The target is a bacterial plasmid maintenance system killer protein.

Target sequence: MSAPPFELLFTTEAEKVIVDLRSQQQFASKFKKVRKALRLLEQEGPRHPGSHSHDDKSVPGPEGATLWESYVENRTPSAWRIWWIYGPGEGQLTIVTIGPHP

Starting nanobody, numbered sequentially like the target: DVQLVESGGGLVQPGGSLRLSCAASGRTFSHYVMGWFRQAPGKEREFVVAIDSSGSTKDAVSLEGRFTISRDNAKNTVYLQINSLRPEDTAVYYCASDSLGLLGVFEDDSDDYYWGQGTLVTVSS

Structure prediction before any mutation:
């Protein structure tokens, strides 16, 4: 199991979400929280308590990989999360999407 | 432990050229966005130019293409070539990097980038 720091990779969907958040003033605060949460995953890893990472057993990830969920902000029903998977390479996390919990 | 160290600053005459370097250590930055910001006396720090992992670049439009970035991933180093120097280019130049690796979001001055200590460029006749 790889240790931090991790290399973050982004799907096209995740990249679009991040770029859109940056471009819209109404989401400036959310963009900062997302960036901070991503930095925490990178530098401290997904097991750091502040990320509140856990697997999402209800939805399989891409190609059947275990989908993980980490919080962007305080844990509320509507709190934004980062959904990600380990890999594809050693020491990598692939960010699948980012957004509010459905 | 990640560090960015700028070098190459100094005193140059108007119309001259200068090449700055930024050496990164502590990890490989090949997938990161790397770039340059500058801060003139009494002004806010501003974006200059950046390069992503694919070699794509973005520069501040007001700089009229006088600033060119390149990177050498084998040396974990980025370079800033500054041509046709003007007195208004006098500033402390900072190397910065973002693990997001997304060129489209790098223009913001952000506390969560990796930052170097800066190198002073003075343009004076």
């Amino acid at each position: 199991m790889s240790a931090p720091p991790f290399e973050l990779l982004f799907t096209t969907e995740a990249e679009k979400v991040i770029v859109d958040l940056r471009s819209q003033q109404q989401f400036a605060s959310k963009f900062k929280k997302v960036r901070k949460a991503l930095r925490l995953l990178e530098q401290e890893g997904p097991r750091h308590p502040g990320s509140h990472s856990h697997d999402d057993k209800s939805v399989p990830g891409p190609e059947g990989a275990t989908l993980w969920e980490s919080y962007v902000e305080n844990r509320t029903p509507s709190a934004w999360r980062i959904w990600w998977i380990y890999g594809p390479g050693e020491g990598q996390l692939t960010i699948v999407t980012i957004g509010p919990h459905p | 432990d990640v560090q960015l160290v700028e070098s190459g600053g100094g005193l140059v005459q108007p119309g001259g050229s200068l090449r700055l370097s930024c050496a990164a250590s502590g990890r490989t930055f090949s997938h990161y966005v790397m770039g340059w910001f500058r801060q003139a006396p009494g002004k806010e720090r501003e974006f200059v130019v950046a390069i992503d992992s694919s070699g794509s670049t973005k520069d501040a439009v007001s700089l009229e293409g006088r600033f060119t970035i390149s990177r050498d991933n084998a040396k974990n180093t980025v370079y800033l070539q500054i041509n046709s120097l003007r007195p208004e280019d006098t500033a402390v130049y900072y190397c910065a990097s973002d693990s997001l690796g997304l060129l489209g979001v790098f223009e913001d001055d952000s506390d969560d980038y990796y930052w170097g200590q800066g190198t002073l460029v003075t343009v004076s006749s």

All structures and binding effects here are computed predictions rather than laboratory measurements.

## V105R

If you make V105R in this binder, predicted binding goes down. V105, in the CDR3 loop, rests against the target's I18, V19, R22 and F31, and with arginine the complex cannot be modelled reliably. A long, positive side chain probably suits neither this largely hydrophobic patch nor the like charge of R22. The starting sequence remains the working design.

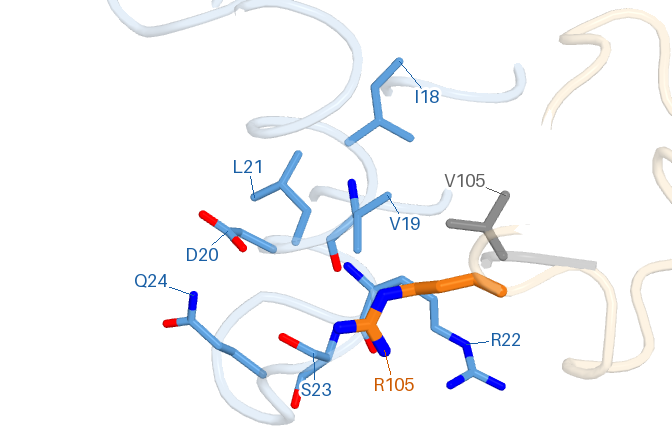
V105R laid onto the earlier pose near target I18, V19 and R22, with the old side chain gray, the new one orange and target residues blue. Only one of the repeated predictions is pictured each time, with dashes for its possible hydrogen bonds; some don't hold up in repeat predictions, and the text doesn't count them.

## L100F

When you put L100F into the binder, predicted affinity rises sharply. The CDR3 leucine touches the target's F10, R35 and L38. Phenylalanine keeps these contacts and also reaches L8, R39 and E42, so its broad ring probably fills the space between strand and helix more completely. This mutant becomes the working design.

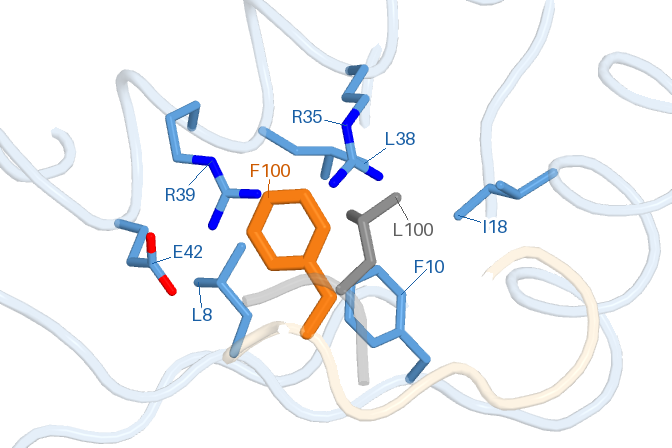
L100F among target L8, F10, R35, L38, R39 and E42.

## F100G

Applied to the working design, F100G is predicted to be highly detrimental to binding. Glycine only grazes the target's L8 and F10, and the binder repositions. Its H31 and S99 lose hydrogen bonds to target E7 and R39, although its Y114 gains one to E42. The ring appears to anchor the surrounding interface, and F100 stays.

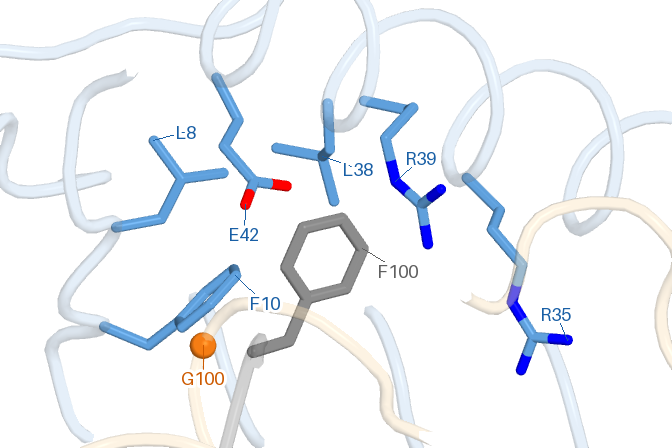
F100G with target L8, F10, L38 and R39.

## D108Y

Scoring D108Y suggests essentially unchanged binding. In CDR3, tyrosine still lies against target R22 but gives up the aspartate's salt bridge to it. Elsewhere, the binder's D1 and V2 gain contacts with the target's N-terminus, while its R27 leaves target P5. The salt bridge may be dispensable, or the gains may offset its loss. The working design keeps D108.

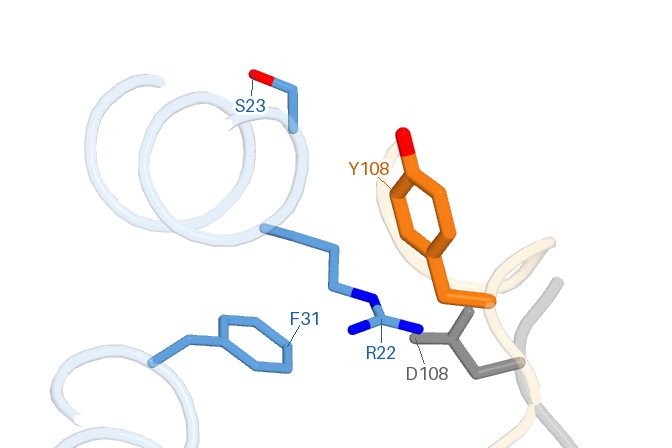
D108Y beside target R22, S23 and F31.

## G104N

If you make G104N, predicted binding drops steeply. This CDR3 glycine only brushes target V19, whereas asparagine brings a backbone hydrogen bond to R22. Among other rearrangements, binder L102 loses contact with target F10, and binder D112 trades its salt bridge to R39 for a backbone hydrogen bond. Glycine may permit a loop shape that asparagine disturbs, and it is retained.

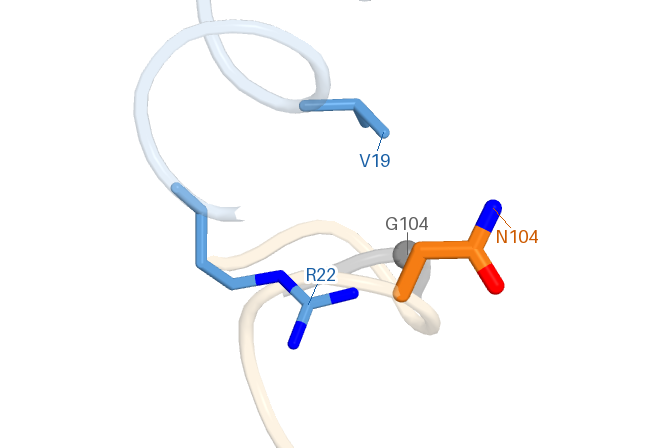
G104N near target V19 and R22.

## S110E

When you put S110E into CDR3, modelled affinity falls. Serine makes only slight contact with target R35, while glutamate leans on R35 and forms a salt bridge with K32. These contacts look favorable and do not explain the decline, so an added charge pair is no guarantee of improvement. S110 stays.

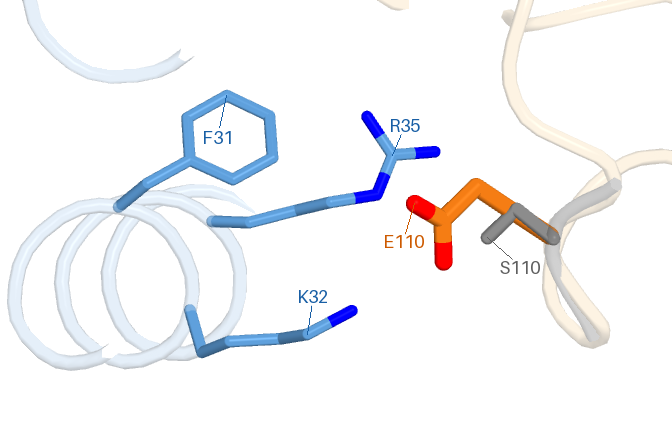
S110E near target F31, K32 and R35.

## V105E

Applied to the working design, V105E is predicted to harm binding severely. Valine sits against the target's I18, V19 and R22, but glutamate yields no trustworthy model of the complex. Although it could in principle pair with R22, both charges have now fared poorly here, suggesting that the patch favors a nonpolar partner. The mutation is discarded.

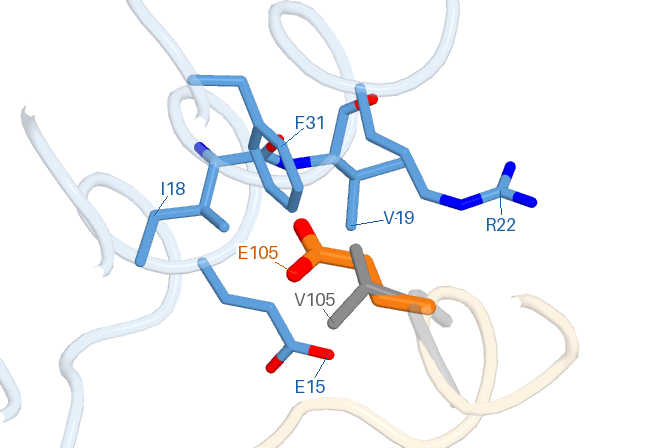
V105E laid onto the earlier pose among target E15, I18, V19, R22 and F31.

## V105L

Scoring V105L suggests much poorer binding. Leucine keeps contact with target I18 and R22 and reaches F31, but loses V19, while the backbone of binder G104 gains a hydrogen bond to R22. Hydrophobicity alone is evidently not enough. All the replacements tried are longer than valine, so its compact, branched shape may be what fits, and V105 stays.

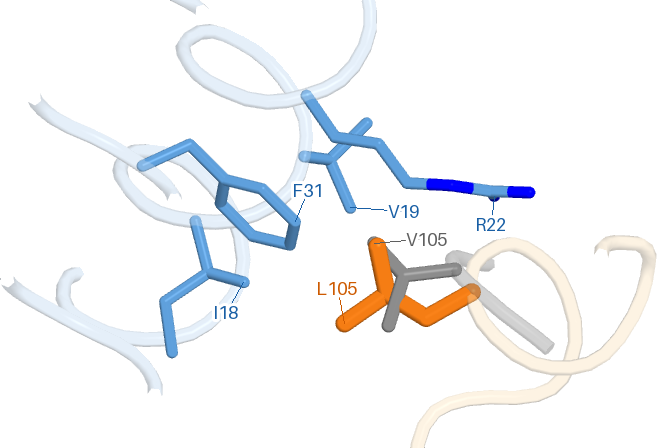
V105L with target I18, V19, R22 and F31.

## D108W

If you make D108W, binding is expected to weaken. Tryptophan lies against target R22 and S23 without the aspartate's salt bridge, and binder D112 gains a backbone hydrogen bond to R39. Tyrosine lost the same bridge at no net cost, so the larger ring, or the absence of compensating N-terminal contacts, may be responsible. D108 is kept.

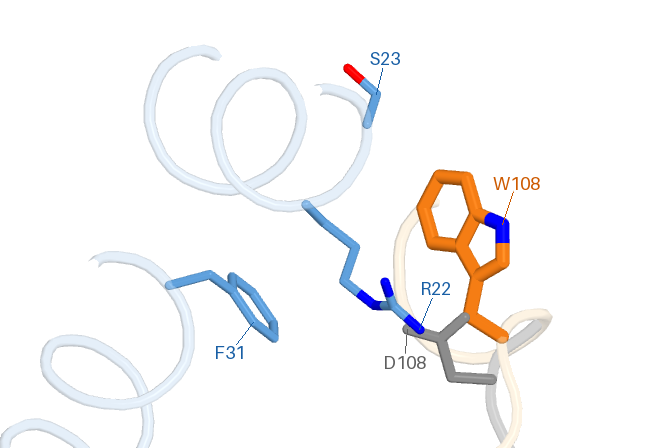
D108W beside target R22, S23 and F31.

## E107D

When you put E107D into CDR3, predicted affinity rises. Both acids form a salt bridge with target R22. Binder D108 gives up its own bridge to R22 and now pairs with R35, while binder R27 loses contact with target P5. The contacts do not clearly explain the gain, though a shorter side chain may hold the charge pair with less loss of flexibility. The working design now carries L100F/E107D.

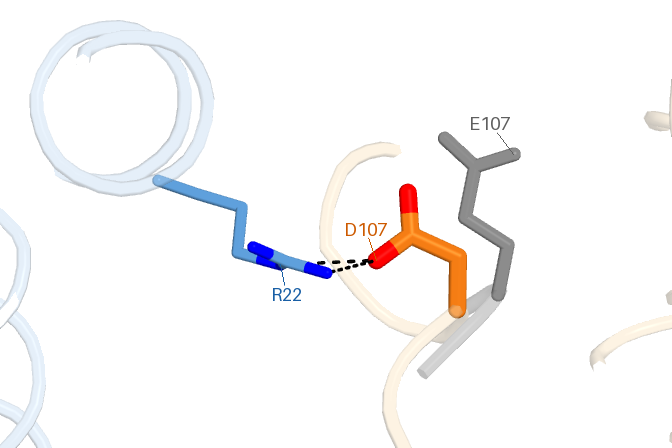
E107D beside target R22.

## D112P

Applied to this working design, D112P is predicted to be very damaging to binding. The CDR3 aspartate rests against target R39 and forms a salt bridge with it, whereas the proline mutant cannot be placed on the target with confidence. Proline removes the charge and restricts the backbone, and either could matter. It is not adopted.

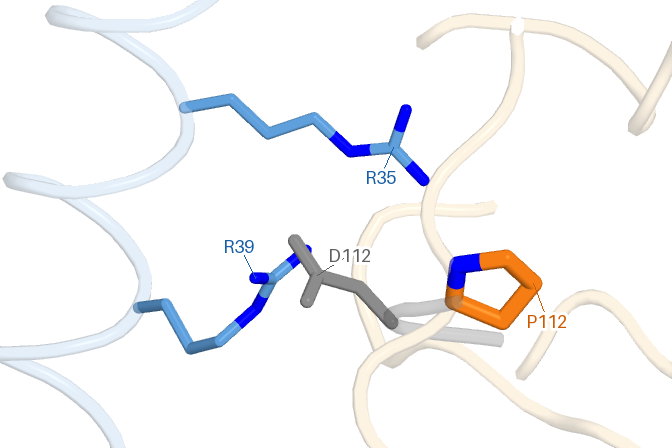
D112P near target R35 and R39.

## D112V

Scoring D112V suggests far weaker binding. Valine makes no lasting contact with the target, and the binder settles differently. Its D111 gains salt bridges to target R22 and R35, but its V105 loses F31 and its D108 loses R35. Since valine lacks proline's ring, the missing charge pair with R39 is the likeliest common cause. D112 stays.

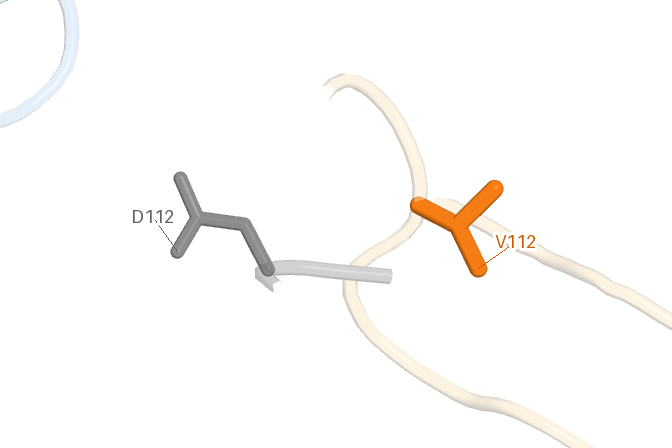
D112V with the old binder laid onto the new pose, and no target residue close enough to be drawn.

## D98M

If you make D98M, computed binding falls sharply. This CDR3 aspartate also forms a salt bridge with target R39, whereas methionine finds no stable partner. The binder moves, and its S99 and F100 both lose R39. New contacts from binder R27 and Y32 to target E42 apparently cannot compensate. The acid seems to help hold the loop in place, and it is retained.

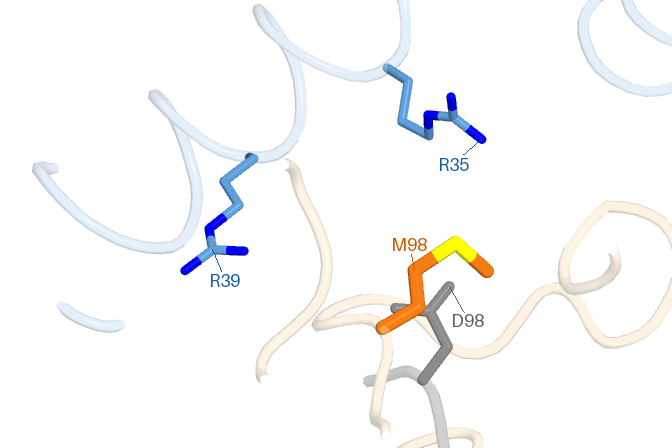
D98M near target R35 and R39.

## H31Y

When you put H31Y into CDR1, predicted affinity declines. Histidine both touches target E7 and forms a hydrogen bond with it, while tyrosine keeps only the touch. Its hydroxyl probably sits too far out to replace histidine's ring nitrogen as a donor. The working design keeps H31.

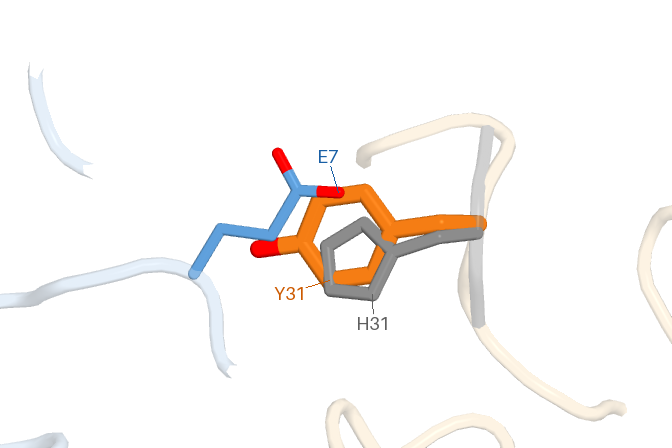
H31Y beside target E7.

## F100D

Applied to the working design, F100D is predicted to be strongly detrimental to binding. Phenylalanine contacts the target's L8, F10, L38, R39 and E42, and with aspartate no dependable binding arrangement emerges. The mutation probably leaves this hydrophobic site underfilled, as glycine did, and also puts a negative charge near E42. F100 stays.

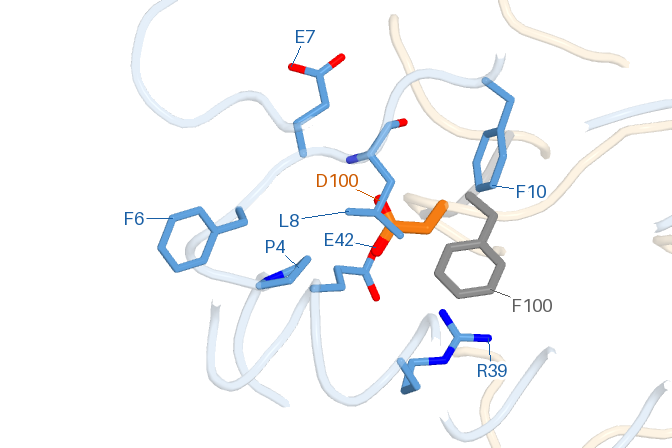
F100D laid onto the earlier pose near target L8, F10, R39 and E42.

## L102E

Scoring L102E suggests much worse binding. The CDR3 leucine nestles against the target's F10, E15 and I18. Glutamate instead touches V19 and sits close to the like charge of E15. The binder reorients, gaining contacts with target R35, but its S99 loses R39 and its F100 loses R39 and E42. Repulsion and lost hydrophobic contact probably both contribute, and L102 is kept.

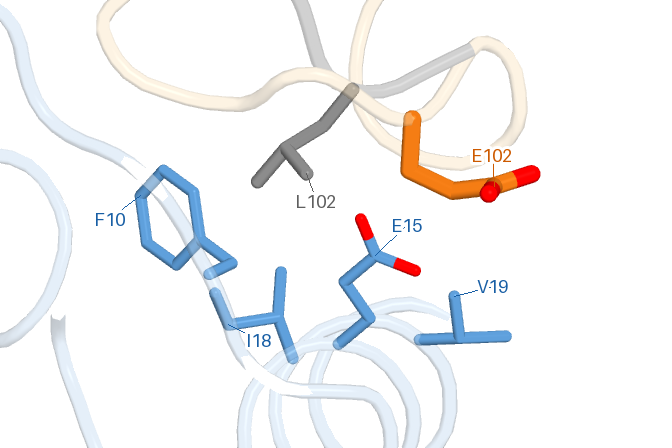
L102E among target F10, E15, I18 and V19.

## What this target wants

The best design overall is L100F/E107D, which has a confidently modelled interface and is predicted to bind far better than the starting nanobody.

Final sequence: DVQLVESGGGLVQPGGSLRLSCAASGRTFSHYVMGWFRQAPGKEREFVVAIDSSGSTKDAVSLEGRFTISRDNAKNTVYLQINSLRPEDTAVYYCASDSFGLLGVFDDDSDDYYWGQGTLVTVSS

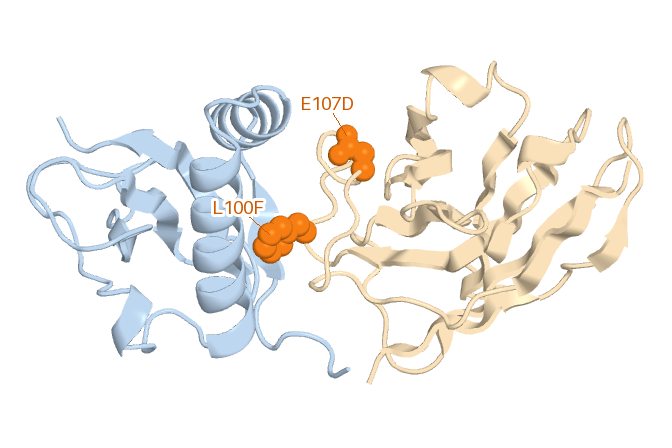
The whole final complex, with the target pale blue, the binder pale orange and the side chains changed by L100F/E107D as orange spheres.

The predictions favor a hydrophobic core supplied by CDR3. Binder position 100 does best with a large aromatic ring against target L8, F10 and L38. Position 102 suits leucine against F10 and I18, and position 105 suits compact valine against I18, V19 and F31. Glycine is preferred to asparagine at 104.

Around this core, the predictions favor acids facing the target's arginines: binder D98 and D112 at R39, and aspartate rather than glutamate at 107 for R22. Binder H31 supplies a hydrogen bond to target E7, and S99, never varied, bonds to R39 and E42. Position 108 is more forgiving, tolerating tyrosine though not tryptophan.

The changes predicted to hurt are charges in the core, a smaller side chain at 100, a longer one at 105, and the loss of either acid facing R39. Extra contacts do not necessarily help, as glutamate at 110 shows, and they seem a poor trade when they displace these anchors.